Client: Which surface of the target does this binder cover?

Consultant: Mostly one face of a long helix, where hydrophobic side chains run between charged ones, plus a neighboring patch where another helix ends in a loop. The target is a putative DNA binding domain from an excisionase family protein of Micrococcaceae.

Client: The target sequence is: MDGSKAIDPKEAETVDNYTKPQQRWQNEAMPRFLTLADVAEQLQINSPQAYALVRSGELKAIQVGGRGQWRIEEKMLEQYIEDRYAEASRMIQEAKSKTSQP

The starting minibinder, 78 residues long, is: EDELEKFFSKLPFELKIRILERFREDIKERGNPEALEAFQEALREFEAAKKKRKPRSGKRFRKAFAKVLEAIYEALLS

Structure prediction before any mutation:
């Protein structure tokens, strides 16, 4: 007999309607990972262009799952944007040096 | 300035906006409210030019963006 408090095997194997994790991010506090499609939509580029950013390493990403689906942490997208801003800032600083000719 | 225009011309619209938001903070830190207002007005016109969604309105769109770049230069070249 199940003297040690064994779980009820039938309850442990209720169909796959058991639980739904929804508490952590119901207010959109998701892990902030984007797919390539999300990146393409956010940057208003097509999918090949989004893939090229990842392939070149300009946009850091990871592959997940057995099918090589790409995931981009949102902070990596922000870092990519920051890199572009830094490049533009350098161009302004170069122009500033030329413009400040006494 | 031609170099900066070429740099931005290769970027998609959303990336331009994200970069311009960084420049807005930079301009704000300089403490010149007239320069900040001029930049924000140019930025609003640039965003509005995108939303009009005219077929092949790229020339107007680029002219609006050129005004944004000019406002940046005026605000930061001091």
């Amino acid at each position: 007999m199940d003297g040690s408090k064994a779980i009820d095997p039938k309850e442990a194997e209720t169909v796959d309607n058991y639980t739904k994790p929804q508490q952590r991010w119901q207010n959109e506090a998701m892990p902030r990972f984007l797919t390539l499609a999300d990146v393409a939509e956010q940057l208003q580029i097509n999918s090949p262009q989004a893939y090229a950013l990842v392939r070149s390493g300009e946009l850091k990403a990871i592959q997940v799952g057995g099918r090589g689906q790409w995931r981009i942490e949102e902070k990596m997208l922000e870092q990519y944007i920051e890199d572009r801003y830094a490049e533009a800032s350098r161009m302004i600083q170069e122009a500033k040096s030329k413009t400040s000719q006494p | 300035e031609d170099e900066l225009e070429k740099f931005f011309s290769k970027l998609p619209f959303e990336l331009k906006i994200r970069i311009l938001e960084r420049f807005r903070e930079d301009i704000k830190e300089r403490g010149n409210p007239e320069a900040l207002e001029a930049f924000q007005e140019a930025l609003r016109e640039f965003e509005a030019a995108k939303k009009k969604r005219k077929p092949r309105s790229g020339k107007r769109f680029r002219k609006a963006f050129a005004k944004v770049l000019e406002a940046i230069y005026e605000a930061l070249l001091s």

How do they meet?

Consultant: All structures and binding effects here are computed, and none of the binders has been made or tested. The binder's first helix lays Leu4 and Phe7 against the target's Ala88 and Met91. Its second helix runs from target Leu43 past Ile81 and Tyr85 to Ile92, and its fourth reaches Ile92 and Lys96. Each design is compared with the parent sequence, meaning the best one so far.

Client: What do the substitutions D26N, Y73L and L76F do?

Consultant: The design scores about level with the parent sequence, which stays. In the binder's fourth helix, Leu73 rests on target Ile92, which tyrosine only grazes, and Phe76 keeps its Ile92 contact while adding a backbone hydrogen bond to Lys96. Binder Asn26, like aspartate, just brushes target Tyr85. The added contacts bring no net predicted gain.

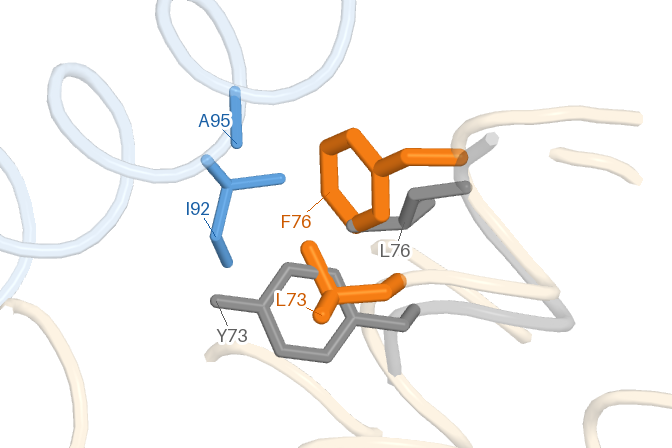
L76F and Y73L near target Ile92 and Ala95, with old side chains in gray, new ones in orange and target residues in blue. The close-ups each come from a single predicted structure, whose polar contacts are dashed; only those that persist from model to model count as bonds in the text.

Client: How about F8D with I72V?

Consultant: The calculation strongly disfavors the pair and finds no reliable binding arrangement. In the parent sequence, Phe8 lies against target Ala88 and Ile72 skims target Ile92. Putting a charge in place of a hydrophobic ring is a plausible cause, though the two effects cannot be separated.

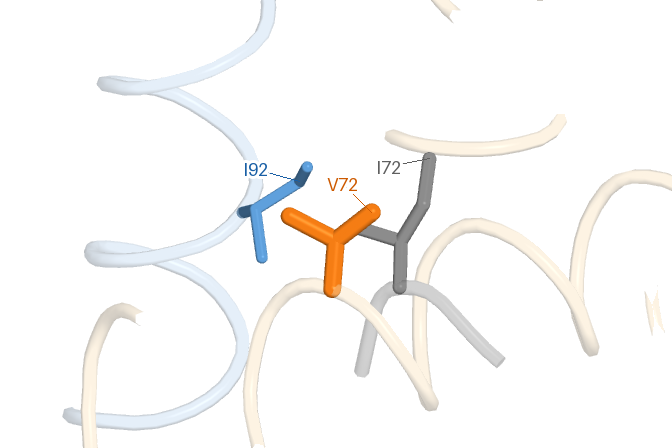
I72V beside target Ile92.

Client: And L4I, F7L and E14W?

Consultant: This is a far poorer predicted binder, with no dependable placement on the target. The substitutions reshape both first-helix side chains covering target Ala88 and Met91, and put a bulky ring where binder Glu14 meets target Leu43 and Gln44. Any of them could spoil the fit.

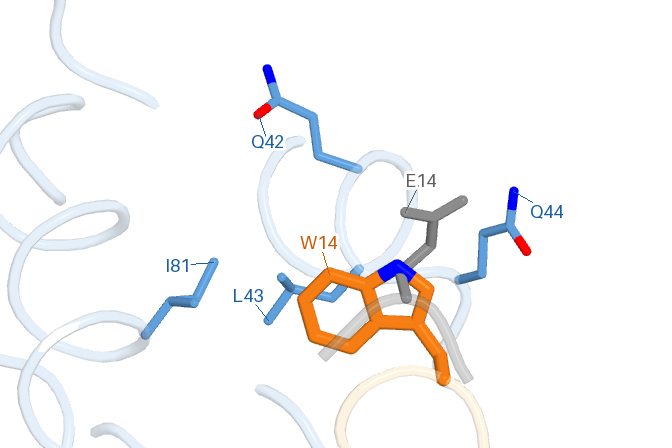
E14W with target Gln42, Leu43, Gln44 and Ile81.

Client: What happens with R22K and N32D?

Consultant: They are predicted to improve binding, and both enter the parent sequence. On the binder's second helix, Lys22 keeps arginine's salt bridges to target Glu78 and Glu82 and its contact with Tyr85, and also lies along Ile81 and Glu82. Lysine may suit this mix of acidic and nonpolar surface. Binder loop position 32 makes no lasting target contact either way, though it could contribute indirectly.

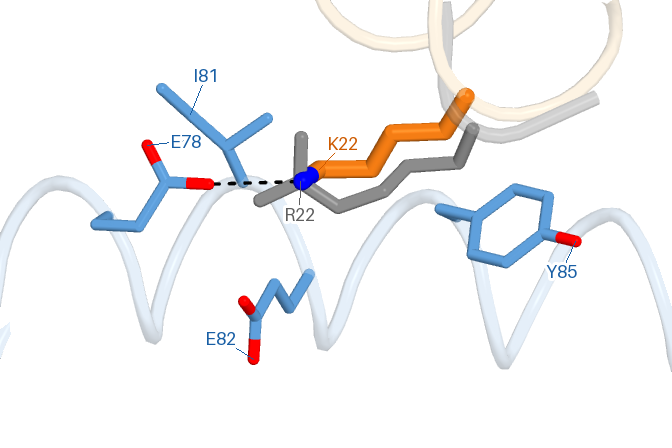
R22K among target Glu78, Ile81, Glu82 and Tyr85.

Client: What about R18E and L77R?

Consultant: That design scores below the parent sequence. Binder Glu18 still touches target Ile81 but loses arginine's salt bridge to Glu78. Binder Arg77 only grazes target Lys96, whereas leucine rests on both Ile92 and Lys96. Each substitution brings like charges together, which probably hurts.

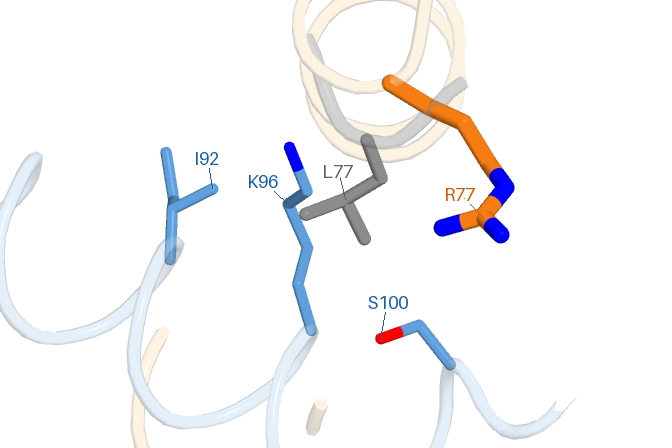
L77R near target Ile92, Lys96 and Ser100.

Client: How do L4F and Y73R fare?

Consultant: They are disfavored by the calculation. Binder Phe4 covers target Ala88, Met91 and Ile92 just as leucine does. However, Tyr73, which in this parent sequence sits on target Ile92, gives way to an arginine with no stable contact, and binder Phe8 leaves target Ala88. Thinner hydrophobic coverage may explain the drop.

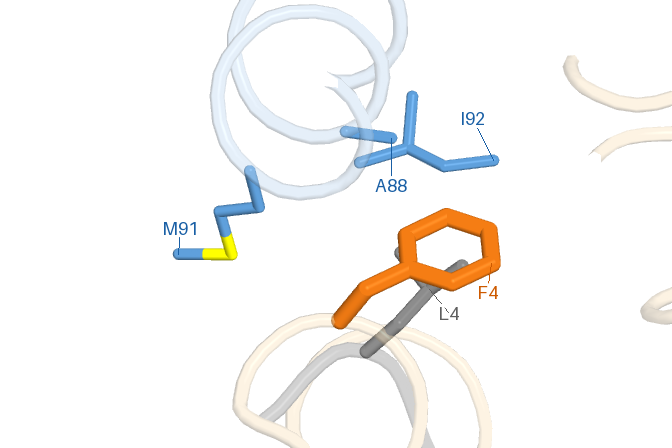
L4F against target Ala88, Met91 and Ile92.

Client: And E1S, I72L and L77V together?

Consultant: They give a better predicted binder, which becomes the parent sequence. Binder Leu72 stays on target Ile92, while Val77 trades that contact for target Ala95 and keeps Lys96. Binder Ser1 loses glutamate's faint touch on target Ala95, and binder Lys22 comes off target Ile81. The fourth helix may sit more comfortably, but no single substitution can be credited.

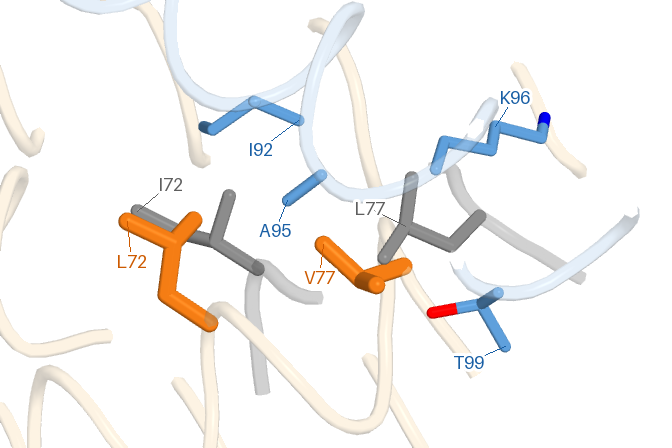
L77V and I72L with target Ile92, Ala95, Lys96 and Thr99.

Client: What comes of L15F, D26F and L72F?

Consultant: They are predicted to impair binding severely, leaving no trustworthy model of the complex. In the parent sequence, Leu15 nestles against target Tyr80 and Ile81, Asp26 hydrogen-bonds to target Tyr85, and Leu72 touches target Ile92. Three new rings may crowd the interface, and a phenylalanine side chain cannot make that hydrogen bond.

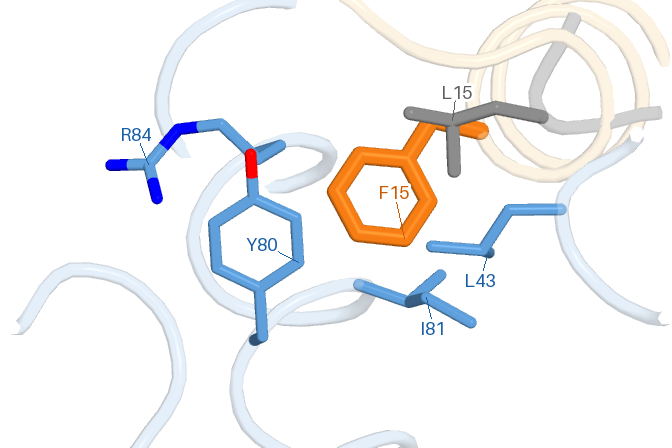
L15F among target Leu43, Tyr80, Ile81 and Arg84.

Client: How about E14R with L72E?

Consultant: The design scores far below the parent sequence, and its position on the target is uncertain. Binder position 14, beside target Leu43 and Gln44, reverses its charge, while position 72 becomes acidic next to target Ile92. Burying a carboxylate against a hydrocarbon side chain is generally costly, and may be part of the reason.

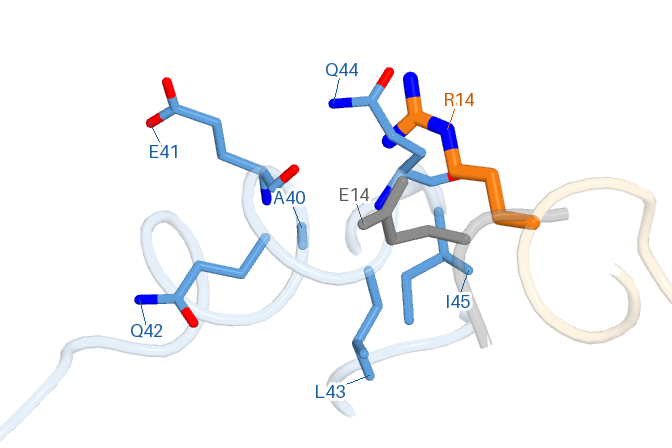
E14R laid onto the earlier design's pose, beside target residues Ala40 through Ile45.

Client: What do L4A and F7L do?

Consultant: The calculation disfavors them. Binder Ala4 reaches only target Met91, giving up Ala88 and Ile92. Binder Leu7 keeps target Glu87, Ala88 and Met91 but misses Arg84. Contacts shift elsewhere too, but the smaller side chains probably leave the first helix underpacked.

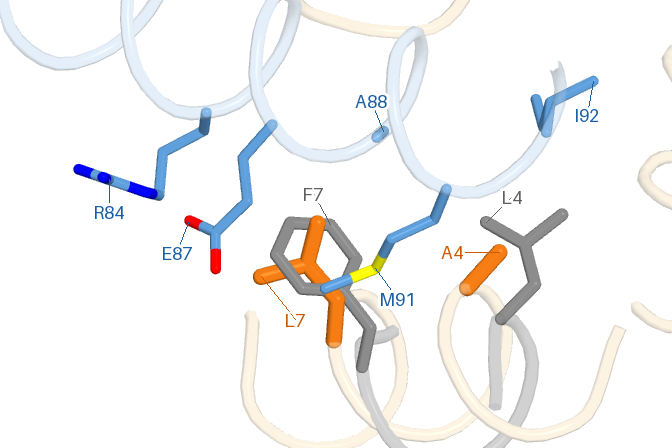
F7L and L4A with target Arg84, Glu87, Ala88, Met91 and Ile92.

Client: And P12M with L72F?

Consultant: The result is a much poorer predicted binder that cannot be placed with confidence. Binder Pro12 touches target Ile45 and may stiffen the loop before the second helix, which methionine would not do. Binder Phe72 could also be too bulky beside target Ile92, though neither design carrying it isolates its effect.

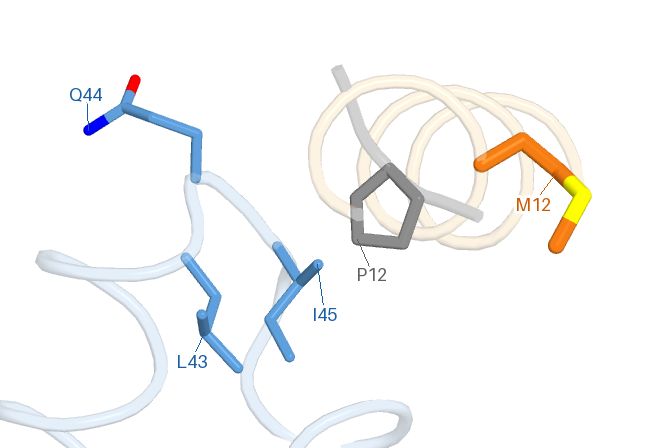
P12M overlaid on the earlier design's pose, near target Leu43, Gln44 and Ile45.

Client: What about F7L with R30K?

Consultant: This pair is predicted to impair binding. Binder position 30 remains a positive charge near target Lys96, so little changes there. Binder Leu7 again loses target Arg84, although binder Leu15 gains target Leu43. The recurring loss suggests that the broad phenylalanine ring spans this patch better than leucine.

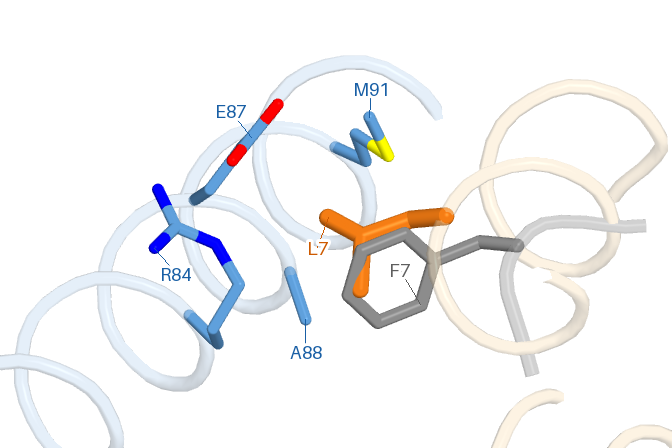
F7L against target Arg84, Glu87, Ala88 and Met91.

Client: How do I19T and L76V fare?

Consultant: They score far below the parent sequence, and the contacts do not explain so large a fall. Binder Thr19 still meets target Arg84 and Tyr85, and Val76 keeps target Ile92 while adding a backbone hydrogen bond to Lys96. Elsewhere the binder gains contacts with target Leu43 and Ile81 and loses others with Gln44 and Ala95. Threonine's hydroxyl may be unwelcome where isoleucine offers only hydrocarbon.

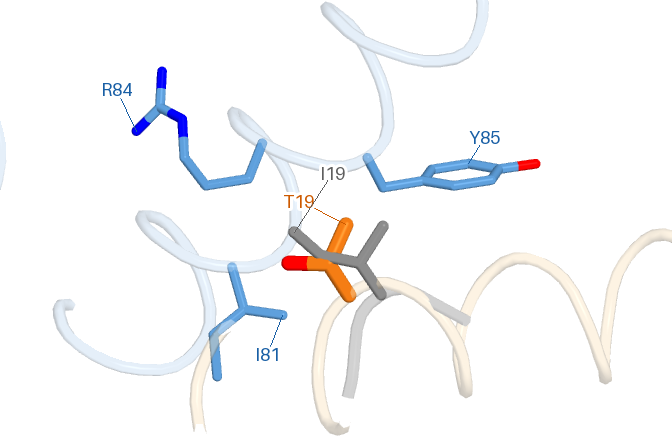
I19T near target Ile81, Arg84 and Tyr85.

Client: What happens with L4F and F23I?

Consultant: They are heavily disfavored by the calculation. Binder Phe4 keeps leucine's partners, but Ile23 holds only target Ile92, where phenylalanine also spans Tyr85, Ala88 and Ser89. Binder Arg18, Ile19 and Asp26 lose their links to target Ile81, Arg84 and Tyr85, respectively, despite new contacts from binder residues 11 to 13. The ring at position 23 probably helps seat the whole second helix.

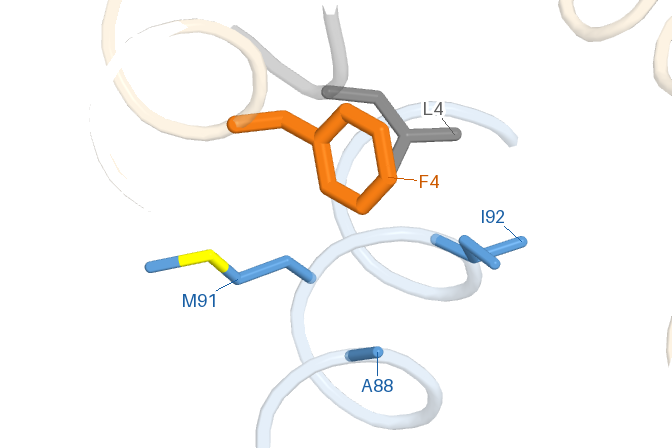
L4F beside target Ala88, Met91 and Ile92.

Client: And I19W, K22D and V77S?

Consultant: These are predicted to impair binding greatly, and no credible complex emerges. Binder Asp22 puts a negative charge where lysine pairs with target Glu82, tryptophan may overfill isoleucine's place against target Arg84 and Tyr85, and serine offers less nonpolar surface than valine to target Ala95 and Lys96. All three could contribute.

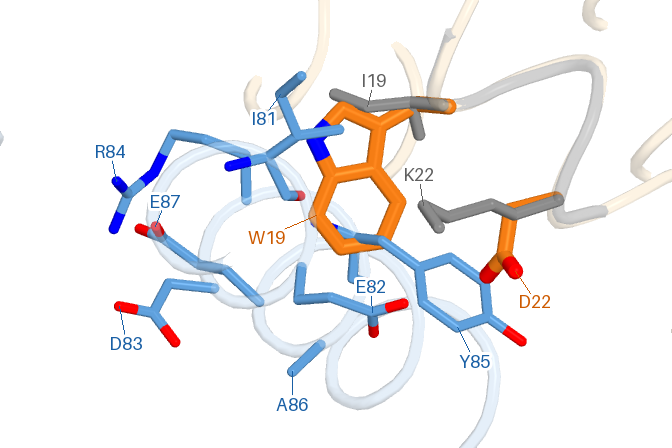
K22D and I19W placed on the earlier design's pose, along target residues Ile81 through Glu87.

Client: What do E14G and L15A do?

Consultant: The calculation favors them, and both are carried forward. In place of glutamate's packing against target Leu43 and Gln44, binder Gly14 forms a backbone-to-backbone hydrogen bond with Leu43. Binder Ala15 only skims target Leu43, Tyr80 and Ile81, giving up leucine's firmer hold on the latter two. Meanwhile binder Leu11, Pro12 and Phe13 settle onto target Arg84, Leu43 and Gln44, respectively. Less bulk seems to let the start of the second helix come closer.

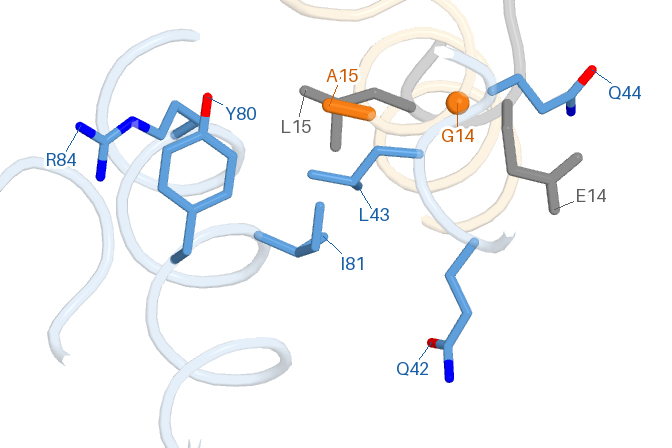
E14G and L15A with target Gln42, Leu43, Gln44, Tyr80, Ile81 and Arg84.

Client: Which design is best overall?

Consultant: That one, which carries E1S, E14G, L15A, K22 in place of the original arginine (R22K), N32D, I72L and L77V. It is a far better predicted binder than the starting design, with a confidently modelled interface. Its sequence is: SDELEKFFSKLPFGAKIRILEKFREDIKERGDPEALEAFQEALREFEAAKKKRKPRSGKRFRKAFAKVLEALYEALVS

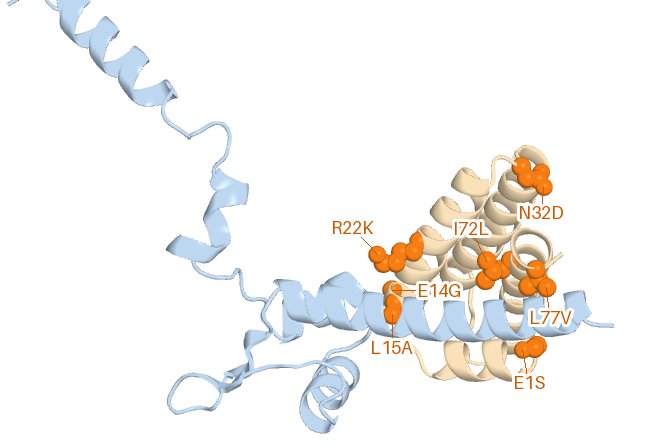
The whole final complex, with the target in pale blue, the binder in pale orange and side chains that differ from the start as orange spheres.

Client: So what does this target want from a binder?

Consultant: The predictions favor hydrophobic coverage of the long target helix: binder Leu4, Phe7 and Phe8 around target Ala88, Ile19 and Phe23 around target Tyr85, Leu72 and Leu76 on target Ile92, and Val77 by target Ala95 and Lys96. They favor positive side chains at binder positions 18 and 22, facing target Glu78 and Glu82, and retain the hydrogen bond from binder Asp26 to target Tyr85. Near target Leu43, they prefer small residues at binder positions 14 and 15, with Pro12 retained.

Because the substitutions come in groups, the cautions are inferences. The predictions lean against shrinking the binder's rings at 7 and 23, putting acids at 18 or 22, introducing polar or charged groups at 8, 19 or 72, and adding bulk at 14, 15, 19 or 72.